Client: How can a binder grip a patch of beta strands that mixes acidic side chains with exposed hydrophobic ones and a few lysines? My target is an N-acetyltransferase from Megasphaera, possibly just one domain.

Target sequence: MNLQYSPNKIWIENEEGKTVGEVDFFQDEQGDYDIVHTEVDDSMRGQGAAGRLVQAAADYIRSTGHQTKASCSYASRWFMRHKDYSDVYLP

Starting minibinder: DRLAAARASYRRILRLARRGEPSNAEILRLLAEEFERHFGHKRAYVAHIRRDAARPPSRRTLRRYLQFMLSQVEPGRTPSAELERQLRELAQ

In silico complex, binder last:
């Protein structure tokens, strides 16, 4: 599963180039983030793709030296389950 | 089709923003409306945009939203060099 990166989105494409999973995050003027969307196509069910996407976003955000809120409910619950990312998460 | 309609909408709003009328808050509300029309399933993001539109946003914030929205609908998932120039000028 190869992740594609941009400043505001991480996503997965299938072999046909169709986006089948994504996590969207907005960076404010102070440099901190808000993870605002997580979406995984039904074809990716059972592969842990949503969790991998949120973790990739969290790792990316950590690499910038900034932190993130999680307005997306999936991402919010993910951070509650992954306390080793408490350095990144702004509850 | 839907992506083309969204692209046309966001480019139109960028032109309005560059002219400076209407206000930044009104521009962001227009963006929220068009974003919700085309990507309304992204509910938390729609809510995020609308919260920011309740207060006068800076031009930098407006650029960041427009850049994100245009990247969703432009070929190659990034704005063209011309659109990037227009976005940079907006934030000045």
């Amino acid at each position: 599963m190869n992740l594609q990166y941009s400043p505001n989105k991480i996503w997965i494409e299938n072999e046909e180039g169709k986006t089948v999973g994504e996590v969207d995050f907005f960076q404010d003027e102070q440099g901190d983030y808000d993870i605002v969307h997580t979406e995984v196509d039904d074809s990716m069910r059972g592969q842990g793709a949503a969790g991998r996407l949120v973790q990739a976003a969290a790792d990316y955000i950590r690499s910038t030296g900034h932190q993130t809120k999680a307005s997306c409910s999936y991402a919010s619950r993910w951070f509650m389950r992954h306390k080793d990312y408490s350095d990144v998460y702004l509850p | 089709d839907r992506l083309a309609a969204a692209r046309a909408s966001y480019r139109r709003i960028l032109r309005l923003a560059r002219r400076g009328e209407p206000s930044n808050a009104e521009i962001l509300r227009l963006l929220a409306e068009e974003f919700e029309r085309h990507f309304g399933h992204k509910r938390a993001y729609v809510a995020h945009i609308r919260r920011d539109a309740a207060r006068p946003p800076s031009r930098r914030t407006l650029r960041r939203y427009l850049q994100f929205m245009l990247s969703q609908v432009e070929p190659g998932r990034t704005p063209s060099a011309e659109l990037e120039r227009q976005l940079r000028e907006l934030a000045q």

Consultant: It has to cover nonpolar surface while giving nearby charges partners. Initially, binder K42 pairs with target E22 and D24, while the binder's third and fourth helices cover target F26 and V36. All structures and effects here come from computational prediction, with no experimental testing.

Client: What does P56G do to the binder?

Consultant: It is predicted to be helpful and becomes the working design. Neither loop residue contacts the target steadily, but binder F68 gains packing against target F25 and F26 as other contacts shift. A more flexible loop may let the helices settle differently.

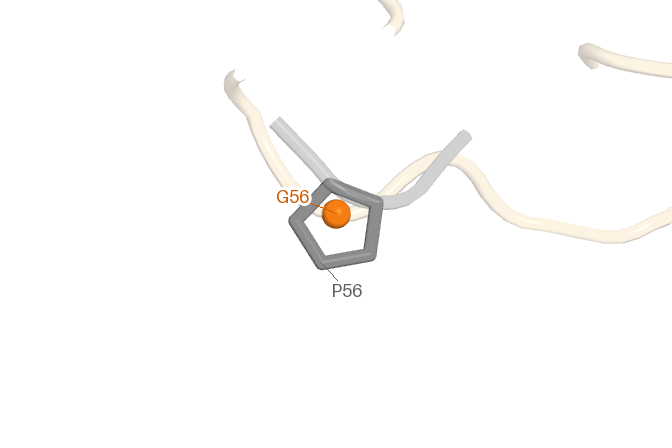
P56G, with no target residue near enough to draw; close-ups show old side chains in gray, new ones in orange and target residues in blue. Here and below, any dashes link polar atoms that lie close in one sampled model; the text follows the consensus of the predictions, so the two can differ.

Client: What about H41F?

Consultant: Predicted affinity falls sharply. The loop histidine hydrogen-bonds to target E39, which phenylalanine's side chain cannot do, and the mutant has no reliable modelled placement.

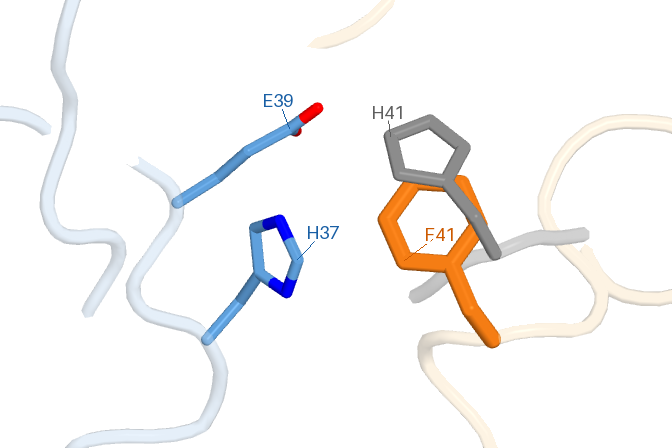
H41F beside target H37 and E39.

Client: And S71T, in the binder's fourth helix?

Consultant: It scores below the working design. Both residues only graze target N8 and K9, but binder F68 loses its packing against target F25. The branched threonine may disturb how the helix sits.

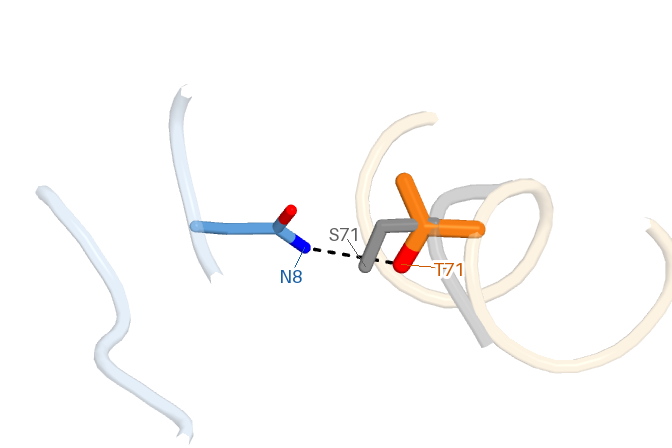
Binder S71T near target N8.

Client: How does H41L fare?

Consultant: It is predicted to be very damaging, leaving the binding orientation uncertain. Like phenylalanine, leucine offers target E39 no hydrogen bond, suggesting that this position needs polarity.

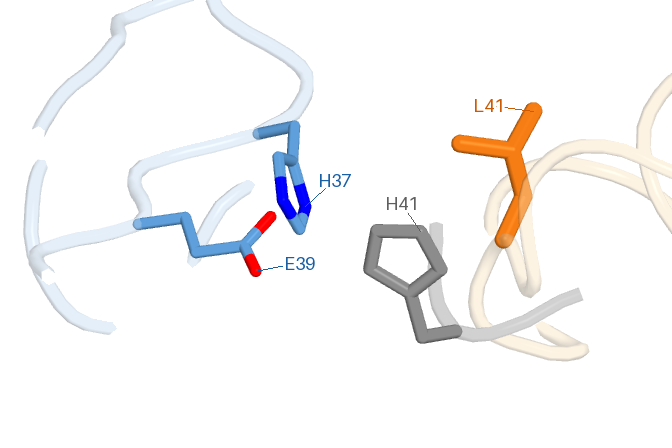
H41L overlaid on the earlier design's pose, with target H37 and E39.

Client: And P75Q?

Consultant: It is predicted to diminish binding greatly. This loop proline only brushes target K9, yet the mutant cannot be placed confidently. Contacts do not explain that; proline's rigidity may help shape the loop.

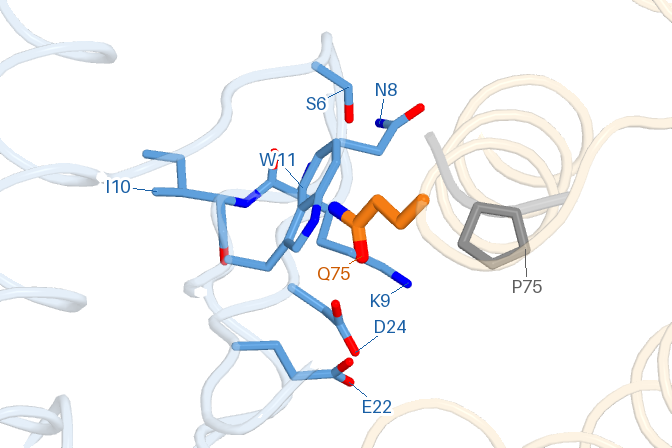
P75Q overlaid on the earlier design's pose, with target residues including N8, K9 and W11.

Client: What happens with Y65H?

Consultant: Predicted affinity rises substantially, and this becomes the working design. Either ring rests against target F26 from the fourth helix. Neighboring binder R64 gains hydrogen bonds to target Q27 and the target D28 backbone, although some contacts disappear, including binder H41's bond to target E39. The smaller ring may let this helix fit better.

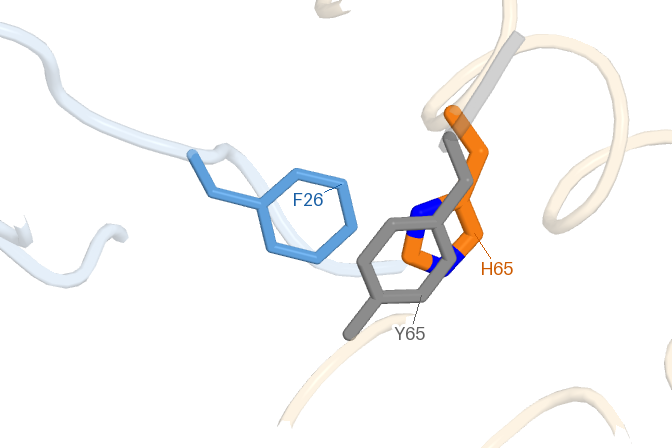
Y65H beside target F26.

Client: What about Y45F, in the third helix?

Consultant: It scores far below the working design. Tyrosine lies against target F26 and V36, whereas phenylalanine keeps only the first contact. The hydroxyl may help position the ring across both.

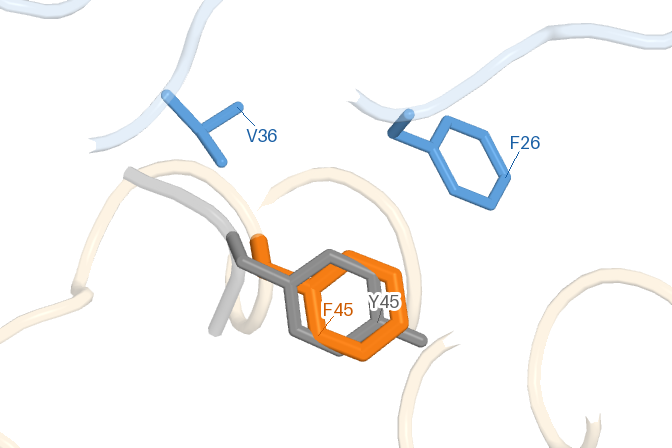
Y45F with target F26 and V36.

Client: And Q72H?

Consultant: It is predicted to be harmless, but brings no gain and is not kept. Histidine preserves glutamine's hydrogen bond from the fourth helix to target D24, which may make them interchangeable.

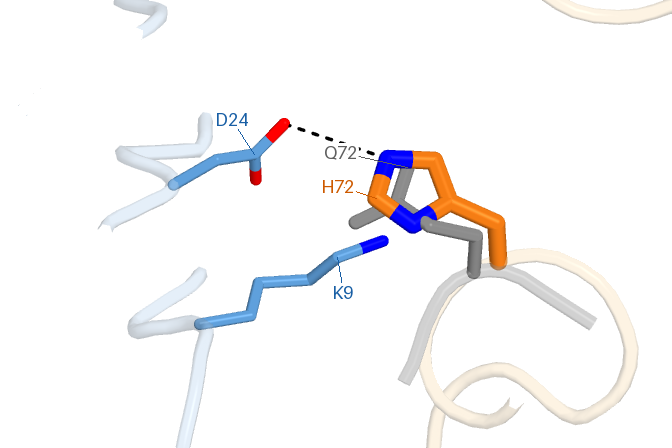
Q72H near target K9 and D24.

Client: What does H48R do?

Consultant: It is predicted to boost binding and joins the working design. This third-helix position stays against target F26, while its hydrogen bond to target D34 becomes a salt bridge. That pairing plausibly outweighs having the like charge of target K69 nearby. Binder H41 also regains its bond to target E39, and binder A44 its contact with target S71.

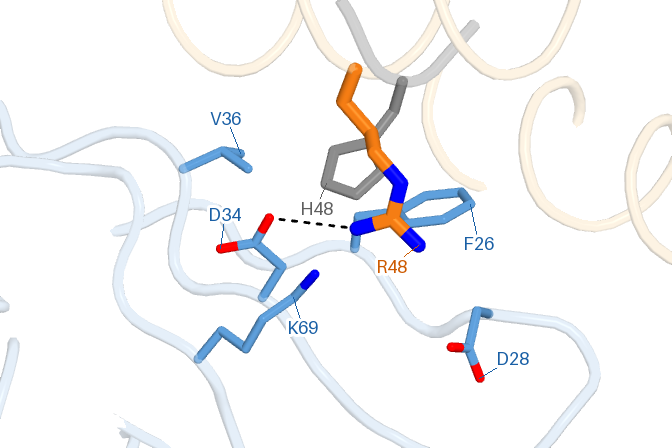
H48R among target F26, D28, D34, V36 and K69.

Client: How about K42R?

Consultant: It is predicted to be very harmful. Arginine keeps the loop lysine's salt bridges to target E22 and D24 and its packing against target H37. However, both it and binder R77 now sit near positive target K9, and binder H41 and R64 each lose a hydrogen bond. The bulkier group may fit poorly among these charges.

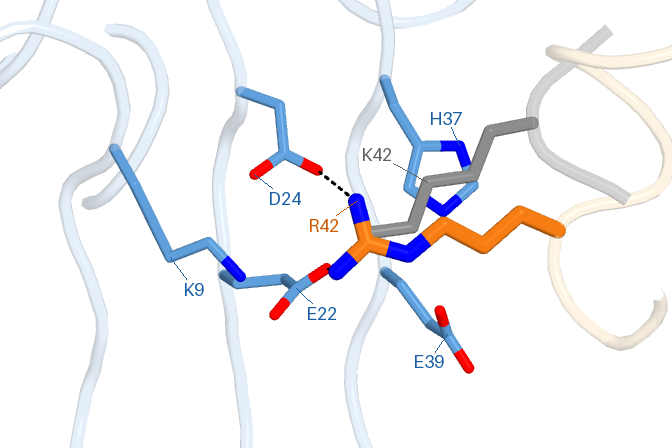
K42R among target K9, E22, D24, H37 and E39.

Client: And F68Y?

Consultant: Predicted affinity holds about steady, so phenylalanine stays. Both rings reach from the fourth helix to target N8, D24, F25, F26 and V36. Binder Q72 regains a hydrogen bond to target D24, but the added hydroxyl finds no evident partner.

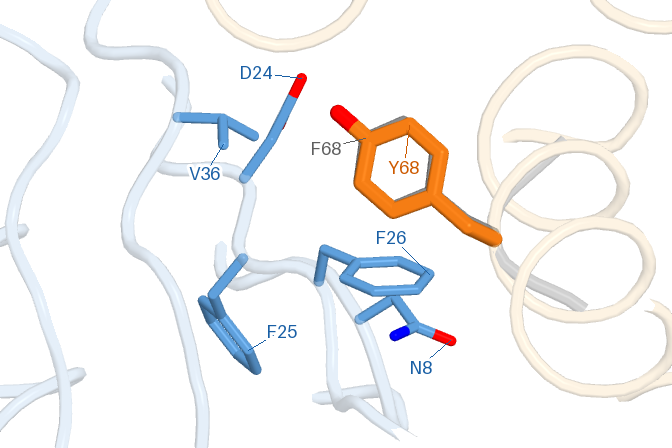
F68Y with target N8, D24, F25, F26 and V36.

Client: What about K42H?

Consultant: Predicted affinity drops steeply, and no dependable bound arrangement emerges. Histidine is shorter and mostly uncharged, so it probably cannot replace lysine's salt bridges to target E22 and D24.

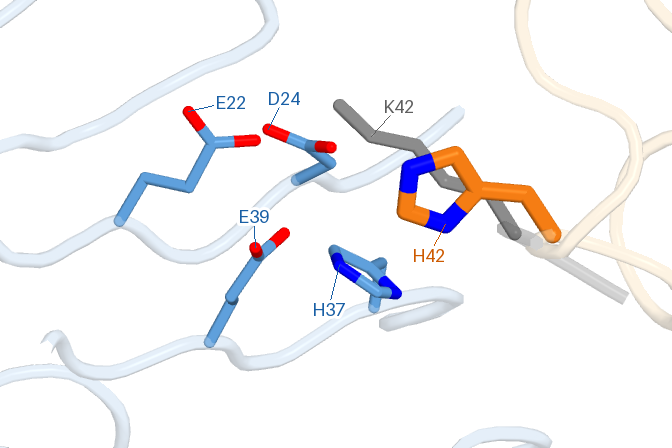
K42H overlaid on the earlier design's pose, with target E22, D24, H37 and E39.

Client: And R55K?

Consultant: It scores about level with the working design and is not adopted. The loop keeps its charge, and neither side chain makes lasting contact with the target.

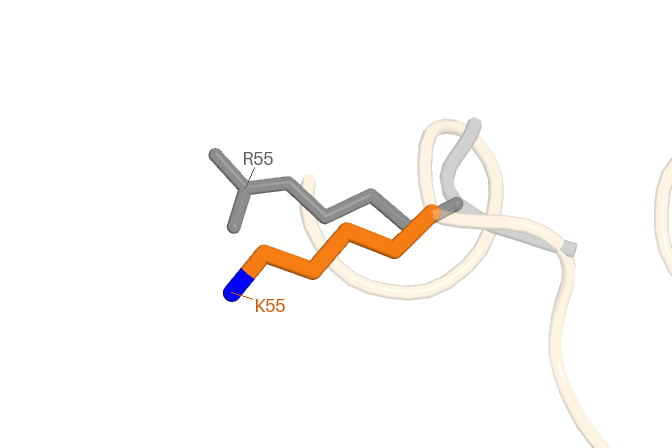
R55K, with no target residue close enough to show.

Client: What happens with H65Y?

Consultant: Restoring tyrosine is predicted to diminish binding greatly. Both rings still meet target F26, so that contact does not explain the difference. The preference for histidine nevertheless persists with binder R48 present.

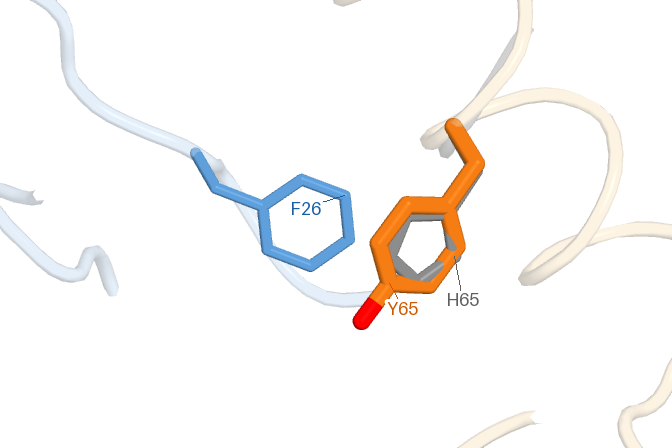
H65Y beside target F26.

Client: How does Q72N fare?

Consultant: It is predicted to be tolerated, without benefit, so glutamine remains. Glutamine now only skims target D24, and asparagine skims target K9 and D24. Binder S71 loses a backbone hydrogen bond with target K9, at no apparent cost.

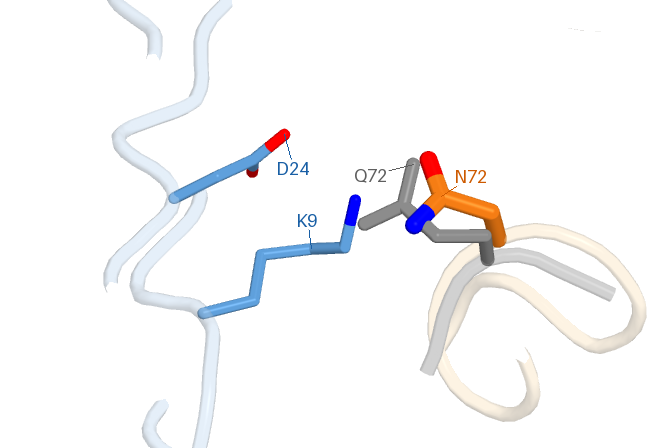
Q72N near target K9 and D24.

Client: And R64H, in the fourth helix?

Consultant: Predicted binding is essentially unchanged, and arginine stays. Histidine still lies against target F26 and D28, but bonds to the target Q27 backbone in place of arginine's hydrogen bonds. It also meets target E29, which loses its bond to binder T61. These exchanges may cancel out.

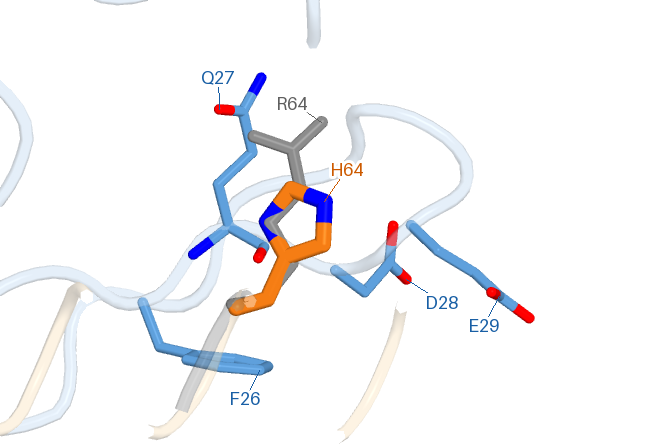
R64H with target F26, Q27, D28 and E29.

Client: What about A44M, in the third helix?

Consultant: It is predicted to be highly damaging. Methionine touches target V36 and S71 as alanine does, but binder R64 loses its hold on target Q27, and binder Q67 its bond to target N8. The extra bulk may shift the binder enough to loosen the fourth helix's contacts.

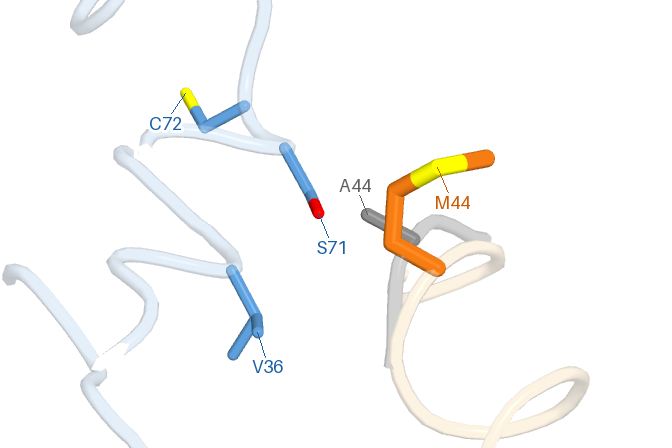
A44M beside target V36, S71 and C72.

Client: And A44S?

Consultant: It is predicted to be neutral, so alanine is retained. Serine keeps the same packing and adds a hydrogen bond to the target S71 backbone. Taken with methionine, this suggests that small size matters more than an extra bond.

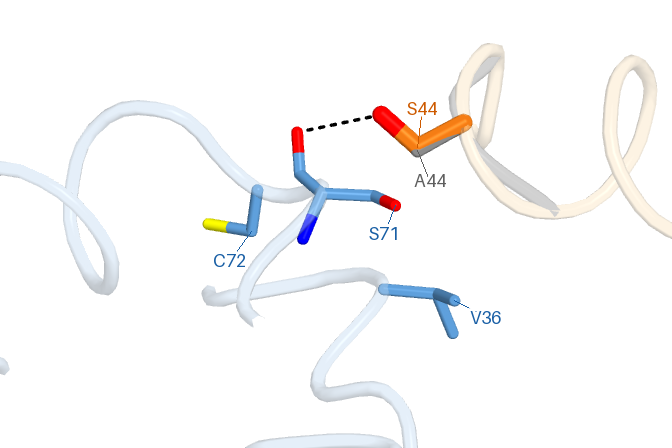
A44S beside target V36, S71 and C72.

Client: Which design comes out best overall?

Consultant: The one carrying P56G, Y65H and H48R, which scores far above the start in the predictions.

Final sequence: DRLAAARASYRRILRLARRGEPSNAEILRLLAEEFERHFGHKRAYVARIRRDAARGPSRRTLRRHLQFMLSQVEPGRTPSAELERQLRELAQ

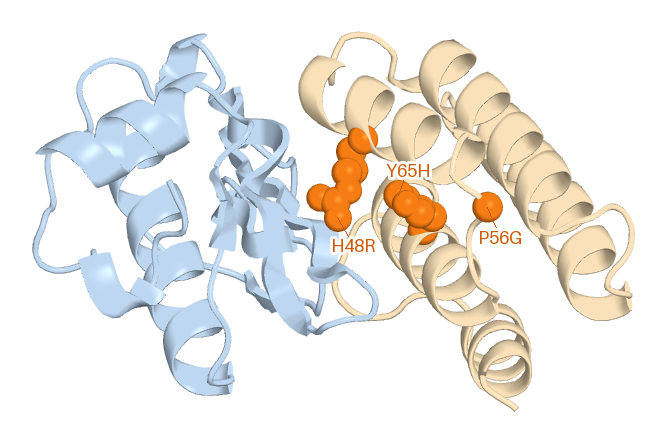
The final complex, with the target in pale blue, the binder in pale orange and the side chains that differ from the start as orange spheres.

Client: So what does this target want from a binder?

Consultant: The predictions favor rings over its hydrophobic patch: tyrosine at binder position 45 and phenylalanine or tyrosine at 68 across target F26 and V36, with histidine rather than tyrosine at binder position 65. Around that patch, they favor partners for the acids: binder K42 for target E22 and D24, binder R48 for target D34, and binder H41 near target E39, though that hydrogen bond comes and goes.

Elsewhere on the binder, they favor a small side chain at 44, glycine at 56 and proline at 75, the last two probably for loop shape. Positions 55, 64 and 72 accept the polar alternatives tried. The binder changes to avoid are hydrophobic residues at 41, bulk at 44 and threonine at 71, along with replacing K42 or Y45, where even conservative substitutions carry a large predicted cost.